Biochemist: The target is an FHA domain-containing protein from Myxococcia: MKSFLVSQLARTYPGAGGAAGPEAFVRAHPHAWVLWEPGAWRPPGKSTTTVVALPQVAADARAGEALALALEGRPDAPGRVRLGRAPECELVINDGTLSSVHLLFLREPGGAPGGGWTVRDGGSRNGSWLDGVRLAPGQPQALASGARLQAAQVSLTFYTPEGLLERLRGVAAPRP

The starting nanobody, numbered sequentially along its chain, is: EVQLVESGGGLVQAGGSLRLSCVASGITISSDDLAWYRQPPGNERDWVATIYGTSPYYADSVKGRFTVSRDNAKNTLYLQMNSLEPEDTATYYCWDYDKLIWGQGTLVTVSS

The two are predicted to dock like this:
Amino acid sequence: MKSFLVSQLARTYPGAGGAAGPEAFVRAHPHAWVLWEPGAWRPPGKSTTTVVALPQVAADARAGEALALALEGRPDAPGRVRLGRAPECELVINDGTLSSVHLLFLREPGGAPGGGWTVRDGGSRNGSWLDGVRLAPGQPQALASGARLQAAQVSLTFYTPEGLLERLRGVAAPRP
Amino acid sequence: EVQLVESGGGLVQAGGSLRLSCVASGITISSDDLAWYRQPPGNERDWVATIYGTSPYYADSVKGRFTVSRDNAKNTLYLQMNSLEPEDTATYYCWDYDKLIWGQGTLVTVSS
């Protein structure tokens, strides 16, 4: 799984907010995304949270900046992404309020690339919410781009590639 | 050669039972997350049941009537359907989330 700071994506694809065309971004990243939102994220030194053990997120992923996580299964299991504390998850978030497997993302049949995902609570101890509504364990819920997920104290937003591009357009250039 | 093949469909009276099988060939499905979906005539495909790990999950419309299970030694996913209703009439498909493959479907017709 790959993770990016939202500011890094905006700098890497400067046309994402303008004229460069959505095709370059979507072509490079045709998969769906889960953004780990600021406010629930804690800086290193008090509590260290890592998304993917390999490759390591840069040490400057701090101060409430959102992390964009690629929603991609493994090559031998492309339609399944587990999110939780356990190292076996495809998306590892080392947050003490998460269960070992907290959320389960499953690809619906017939979905287009970057779409067709559903989310389920994986039997979590502390609960999961989609757009403010509690998820029943194992019950599938369709994900629309921009949908907000709360997994215990971890705040996430789901995006299609096109939806993340729209989010990047709203990101101001980093202040000098 | 890689395929999922459903069987066990047919015509049954309301209140009856059927057991569907989905046999995998050319791949092993023993550690995969698997599901049953159905497509009623003239309608979109609906989720029926999922099994991940050893834990089954069901759509509200089939809870208490349908049971999903697997036999890893036979590389097979099952759906036991009891107390069938005419609204259960559909082509039933198995789906492998890990590998993103369908079966070809088996038709279930429940007459009133």

Structural biologist: Every structure and binding effect here is computed rather than measured.

Biochemist: Should I prioritize T50K, Y57W and D98Y together when choosing binders to make?

Structural biologist: Yes, predicted binding rises greatly, and all three carry forward. In CDR2, Thr50 only grazes the target's Arg120, whereas Lys50 forms a salt bridge with its Glu108. Trp57 lies more loosely against the target's Gly138 loop than Tyr57. In CDR3, Tyr98 trades the aspartate's salt bridge to target Arg80 for packing against Arg80 and Leu106, plus a backbone hydrogen bond to Gly79. The pose shifts, and the binder's Asp33 switches partners from Arg80 to Arg120. No single swap can take the credit.

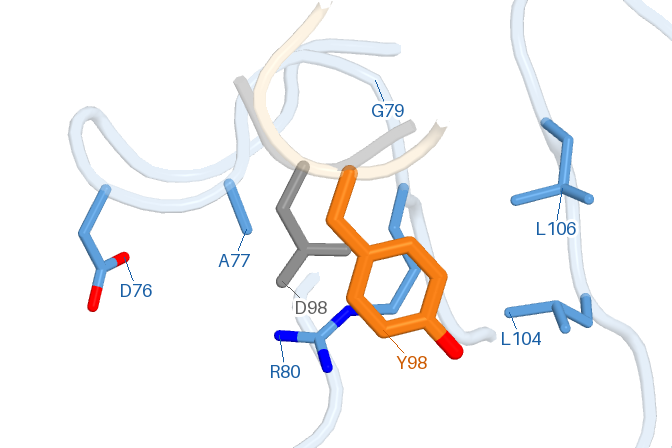
D98Y, with the old side chain gray, the new one orange, and target residues including Gly79, Arg80 and Leu106 blue. The close-ups each come from a single predicted structure, whose polar contacts are dashed; the text follows the consensus of the predictions, so the two can differ.

Biochemist: What consequence does Y52F have for binding?

Structural biologist: Predicted binding becomes stronger, making this the best design so far. Both rings sit against the target's Leu106, Arg120 and Pro140, so the contacts don't explain the gain. Perhaps the tyrosine hydroxyl is costly to bury there without a hydrogen-bond partner.

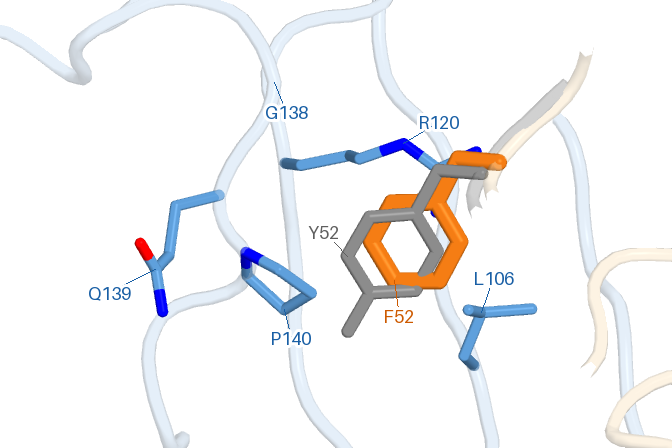
Y52F beside the target's Leu106, Arg120 and Pro140.

Biochemist: Is a variant with D33E, W57Y and Y97R expected to keep, gain or lose binding?

Structural biologist: It is likely to lose a great deal, so the swaps are dropped. Glu33 in CDR1 keeps the salt bridge to target Arg120 but leaves Leu106, and Tyr57 holds target Gly138 but not Gln139. In CDR3, Arg97 trades the tyrosine's hydrogen bond to target Glu108 for one to the Arg107 backbone. The binder's Tyr37 and Lys50 also lose their bonds to Glu108, and both Lys50 and Arg97 end up near Arg120. Repulsion among those positive charges may contribute.

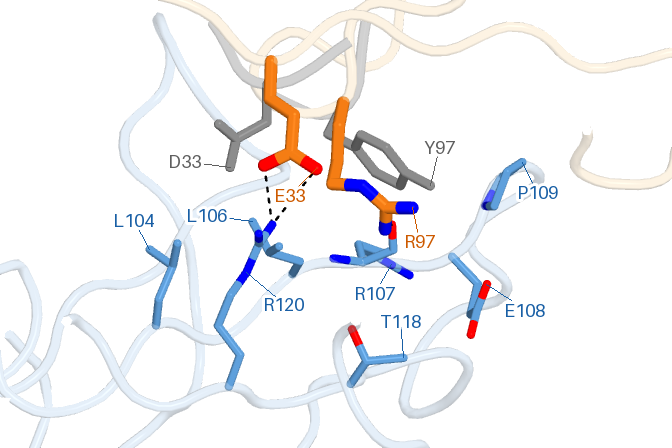
Y97R and D33E with the target's Leu106, Arg107, Glu108 and Arg120.

Biochemist: How does a variant with S30I, Y98D and L100E compare with the best design so far?

Structural biologist: It matches it closely in predicted affinity and isn't adopted. Binder position 30 has no lasting contact as either residue. Asp98 gives up packing on the target's Ala77 and Leu106 for a salt bridge to Arg80. Glu100 stays against the target's Pro78 and Gly79, pairing with the charge of Arg107 where leucine simply rests on it. The new salt bridges may offset the lost packing.

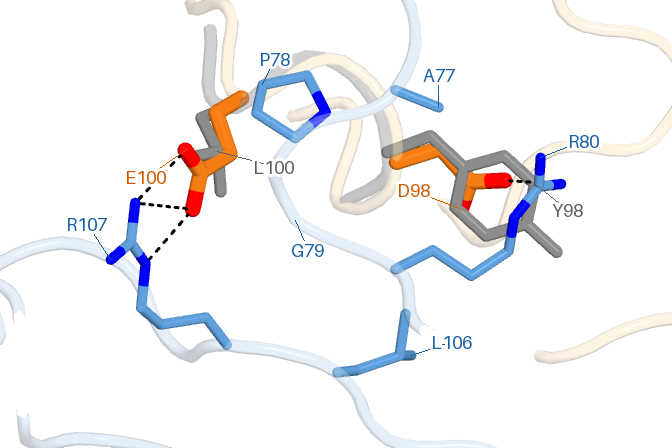
Y98D and L100E with the target's Arg80, Leu106 and Arg107.

Biochemist: Should I expect D33Y to boost binding?

Structural biologist: No, expect a decline, so Asp33 stays. Tyrosine keeps the contact with target Leu106 and reaches Leu104, but forfeits the salt bridge to Arg120. The binder's Tyr98 also comes off Leu106. The added nonpolar contact seems a poor exchange for the charge pair.

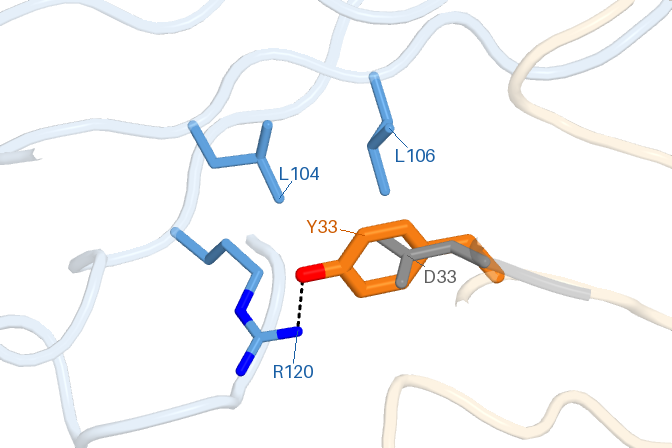
D33Y beside the target's Leu104, Leu106 and Arg120.

Biochemist: Would K99E hurt how this binder sticks?

Structural biologist: Yes, it's predicted to hurt badly, and Lys99 is retained. Either side chain in this CDR3 position only brushes the target's Asp76 and Pro78, so direct contacts don't account for the size of the loss. One possibility is that glutamate is repelled by Asp76, since charges can act without touching.

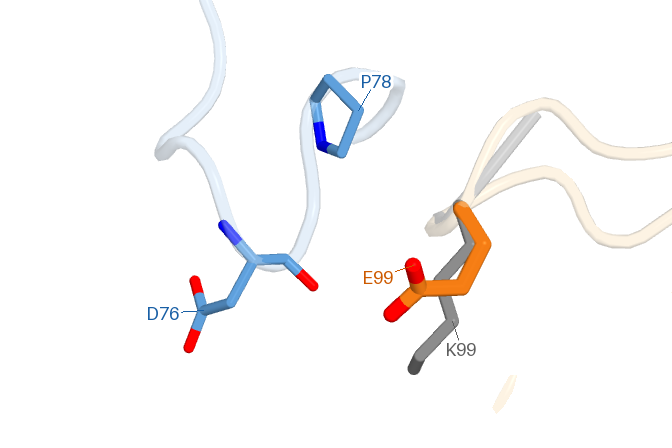
K99E near the target's Asp76 and Pro78.

Biochemist: Does W95Y deserve priority?

Structural biologist: Yes, modelled binding rises, and Tyr95 joins the best design so far. Both rings at this CDR3 position rest on the target's Pro109. The nearby binder residue Tyr97 now leans on that proline too, giving up its packing and hydrogen bond with Glu108. The smaller ring may let the two tyrosines settle around Pro109 together.

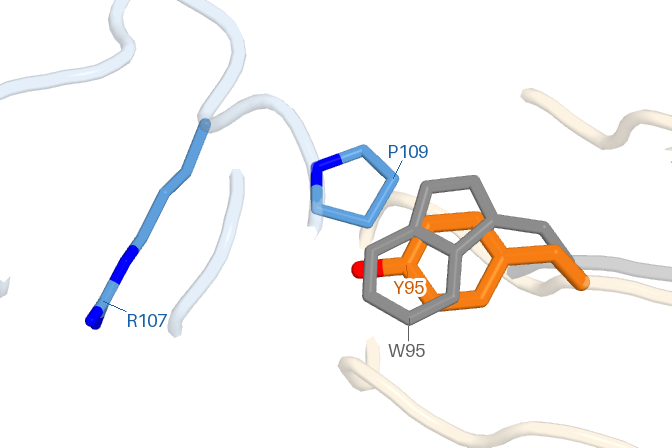
W95Y with the target's Arg107 and Pro109.

Biochemist: What do D33Y, W57L and L100Q together do to binding?

Structural biologist: It becomes much weaker in the prediction, so none is kept. Tyr33 cannot form the salt bridge to target Arg120, Leu57 scarcely reaches target Gln139 where tryptophan lies against it, and Gln100 keeps the target's Pro78 and Gly79 but loses Arg107. Each swap removes something, and this step can't separate their costs.

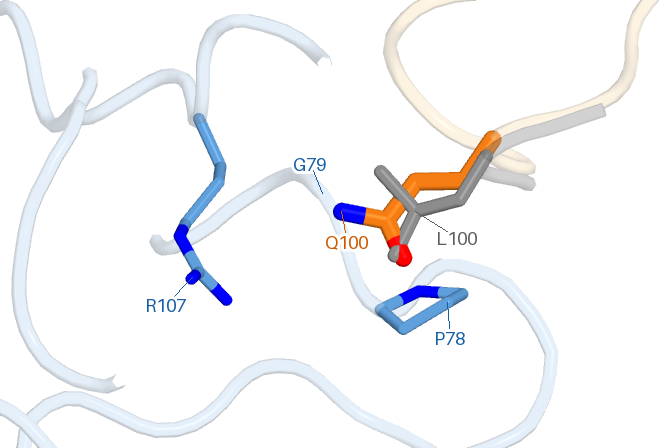
L100Q beside the target's Pro78, Gly79 and Arg107.

Biochemist: With Tyr95 in place, is D33Y alone expected to keep, gain or lose binding?

Structural biologist: It is likely to lose heavily, and Asp33 again stays. Tyr33 still touches target Leu106, but the Arg120 salt bridge goes. The binder's Lys50 also parts from Glu108, and its Phe52 from Leu106 and Pro140. This suggests that Asp33 helps hold the neighbouring CDR2 against the target in this design.

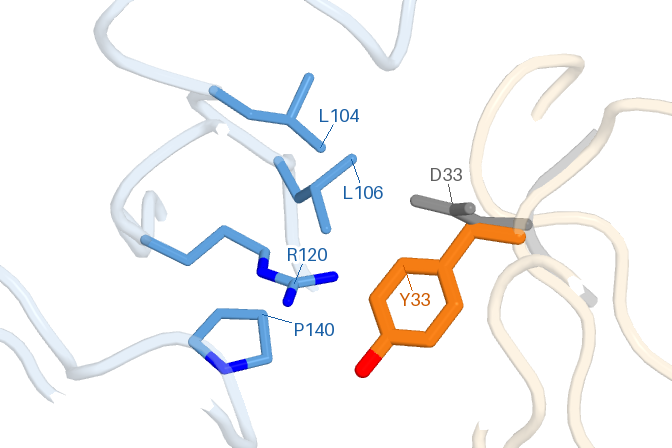
D33Y with the target's Leu106, Arg120 and Pro140.

Biochemist: How does L100M compare with the best design so far?

Structural biologist: Its computed affinity is about the same, so Leu100 remains. Methionine covers the same target residues, Pro78, Gly79 and Arg107. A nonpolar side chain of similar size apparently does the job equally well.

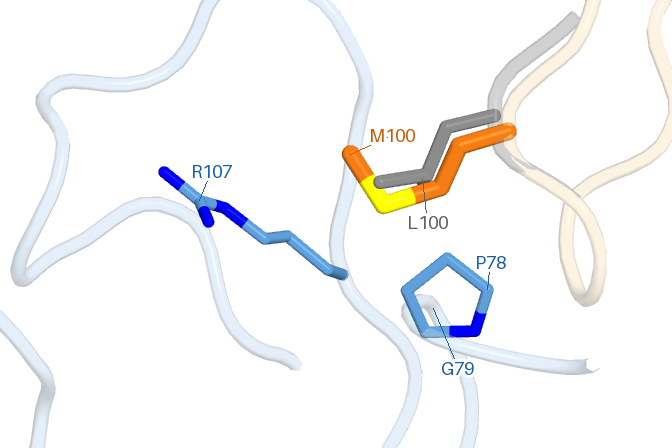
L100M beside the target's Pro78, Gly79 and Arg107.

Biochemist: Should I expect a boost from Y97F?

Structural biologist: No, expect essentially no change, and Tyr97 stays. Phenylalanine lies against the target's Leu106 and Pro109 just as tyrosine does, although the binder's Leu100 slips off Arg107. The hydrogen bond from Tyr97 to Glu108 is already absent in this design, which may be why the hydroxyl is dispensable.

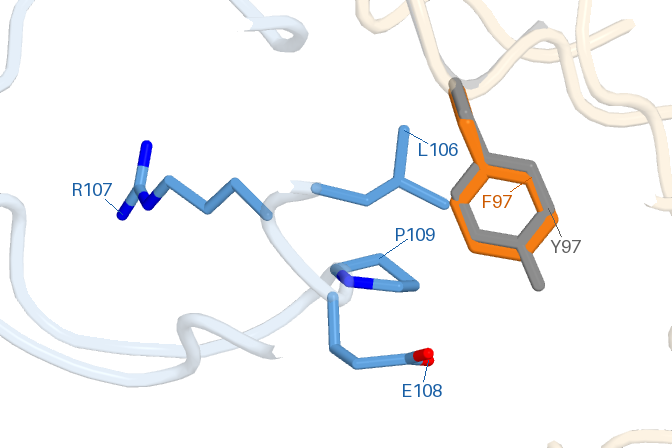
Y97F with the target's Leu106, Glu108 and Pro109.

Biochemist: Would Y95G hurt binding?

Structural biologist: Yes, it's predicted to hurt severely, and the swap is discarded. Glycine removes the ring that rests on the target's Pro109 and makes the backbone more flexible. Either could matter, but the variant can't be placed reliably on the target, so its contacts are unknown.

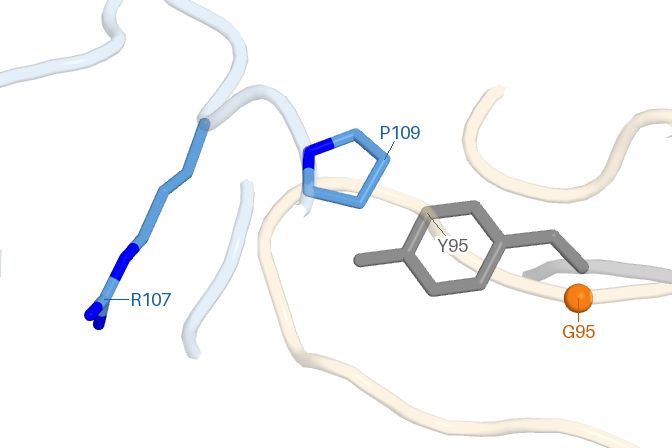
Y95G laid onto the earlier design's pose, near the target's Arg107 and Pro109.

Biochemist: Should I prioritize Y98D on its own?

Structural biologist: No, predicted binding falls, so keep Tyr98. Aspartate preserves the backbone hydrogen bond to target Gly79 and adds a salt bridge to Arg80, but no longer reaches Leu106. The binder's Leu100 also loses Arg107. A ring spanning Arg80 and Leu106 seems worth more than the charge pair. The accompanying swaps may compensate in the earlier step with Y98D, though that design also has Trp95.

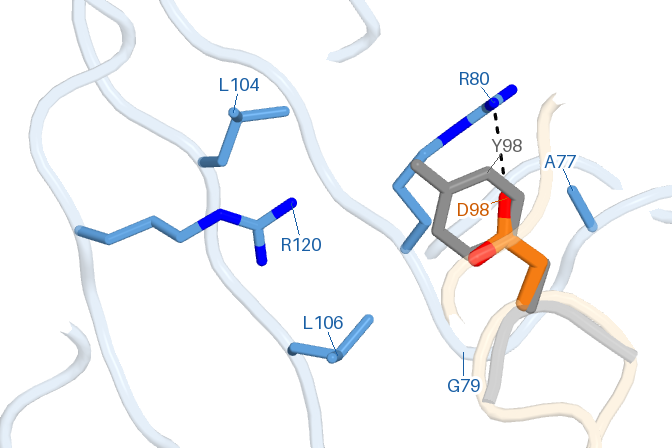
Y98D with the target's Gly79, Arg80 and Leu106.

Biochemist: What consequence does Y97K have?

Structural biologist: Modelled binding becomes far weaker, and the swap is left behind. No dependable pose emerges, so any reason is an inference. Lysine replaces a ring lying on the target's Leu106 and Pro109 with a flexible, charged chain, probably a poor match for that nonpolar patch. The earlier variant containing Arg97 fits this reading, though it carries other swaps.

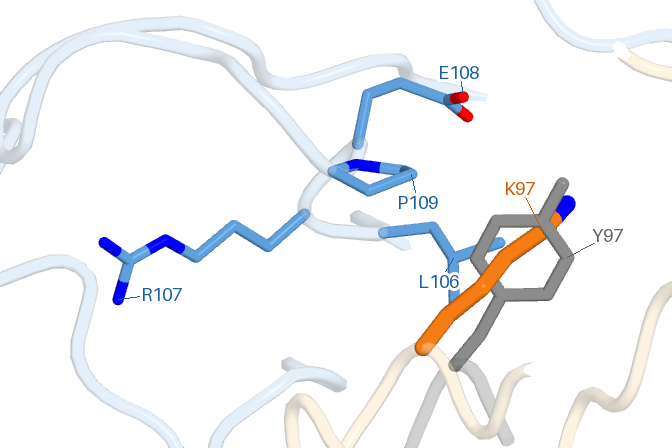
Y97K superimposed on the earlier design's pose, with the target's Leu106, Glu108 and Pro109.

Biochemist: Is Y95R likely to keep, gain or lose binding?

Structural biologist: A large loss is expected, so Tyr95 stays. The modelled complex is too uncertain to show where arginine goes. Tryptophan and tyrosine both offer the target's Pro109 an aromatic face, and a long, charged side chain appears to be no substitute.

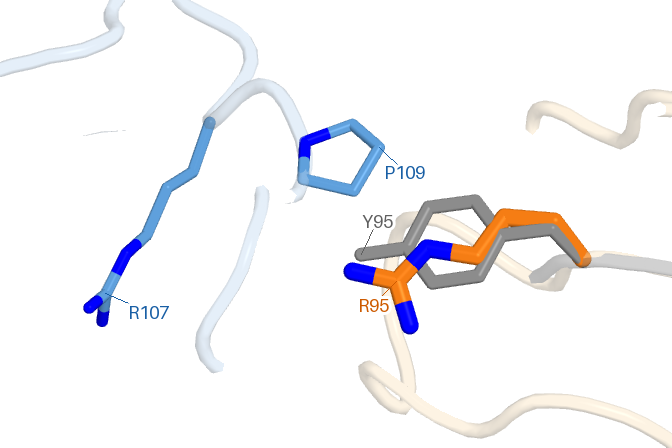
Y95R placed in the earlier design's pose, beside the target's Arg107 and Pro109.

Biochemist: How does Y98Q measure up against the best design so far?

Structural biologist: It falls far short in predicted affinity and isn't kept. Glutamine retains the backbone hydrogen bond to target Gly79 and touches Ala77 and Arg80, but misses Leu106. The binder's Tyr97 also shifts from Pro109 to Glu108. Glutamine has neither the tyrosine's ring nor the aspartate's charge, which may explain why it fares so poorly.

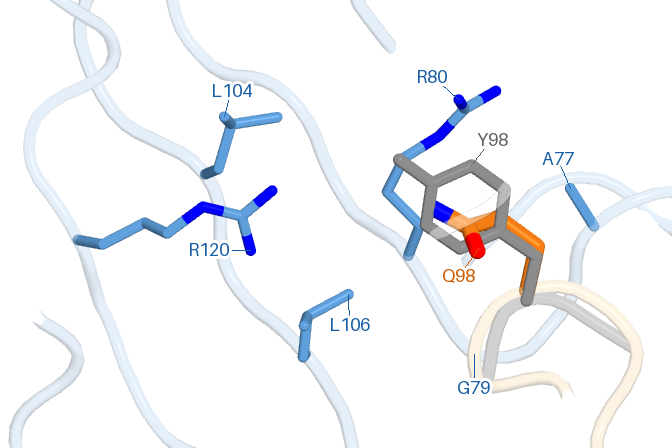
Y98Q with the target's Ala77, Gly79, Arg80 and Leu106.

Biochemist: Should I expect D33Y, Y98D and L100A together to boost binding?

Structural biologist: No, expect a steep decline, and none carries forward. Tyr33 spreads over the target's Arg80, Leu104 and Leu106 but loses the Arg120 salt bridge. Asp98 pairs with Arg80 while leaving Leu106. Ala100 only skims target Pro78, where leucine covers Pro78, Gly79 and Arg107. New hydrogen bonds from the binder's Trp57 to the Gly138 backbone and its Tyr97 to Glu108 apparently don't make up the difference.

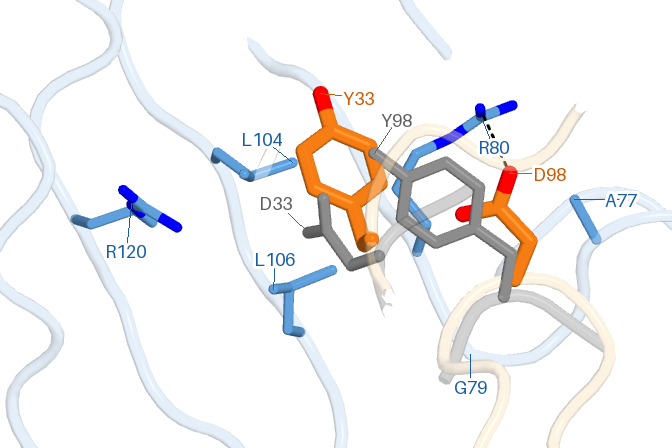
Y98D and D33Y with the target's Arg80, Leu104, Leu106 and Arg120.

Biochemist: Would F52D hurt how the binder sticks?

Structural biologist: Yes, it's predicted to hurt a lot, so Phe52 remains. The ring sits against the target's Leu106, Arg120 and Pro140, while the aspartate variant has no trustworthy pose. Aspartate could in principle pair with Arg120, but it probably sacrifices too much nonpolar surface and may crowd the negative charge of the binder's own Asp33.

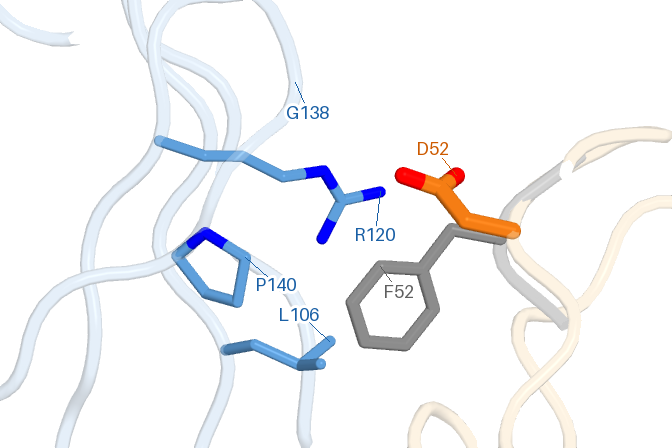
F52D overlaid on the earlier design's pose, with the target's Leu106, Arg120 and Pro140.

Biochemist: Which design is best overall?

Structural biologist: The one carrying T50K, Y52F, Y57W, W95Y and D98Y. It is predicted to bind far better than the starting nanobody, and its interface is modelled with confidence. Its sequence is: EVQLVESGGGLVQAGGSLRLSCVASGITISSDDLAWYRQPPGNERDWVAKIFGTSPWYADSVKGRFTVSRDNAKNTLYLQMNSLEPEDTATYYCYDYYKLIWGQGTLVTVSS

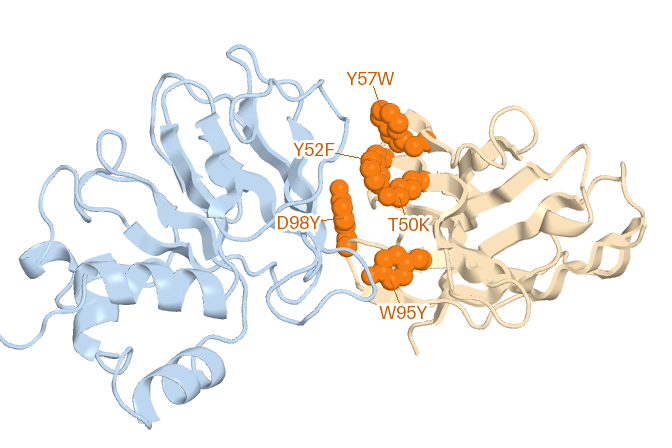
The whole final complex, with the target pale blue, the binder pale orange, and side chains that differ from the start as orange spheres.

Biochemist: What does this target want from a binder?

Structural biologist: The predictions favor aromatic rings around the target's Leu106 and Pro109, supported by specific charge pairs. On the binder, that means phenylalanine at 52, tyrosine in preference to tryptophan at 95, and tyrosine or phenylalanine at 97. Tyrosine at 98 spans target Arg80 and Leu106 while its backbone bonds to Gly79. The framework's Tyr37 and Trp102 add to the packing around Pro109, and leucine or methionine at 100 covers the target's Pro78 loop.

For charge, they favor the binder's Asp33 facing target Arg120, and lysine over glutamate at 99, near target Asp76. The binder's Lys50 pairs with Glu108 and its Trp57 rests on Gln139, although neither is tested alone.

They argue against tyrosine at binder position 33, and against giving up the rings for aspartate at 52, glycine or arginine at 95, lysine at 97, or aspartate or glutamine at 98. Even beside the target's arginines, the predictions favor keeping a well-packed ring over exchanging it for an opposite charge.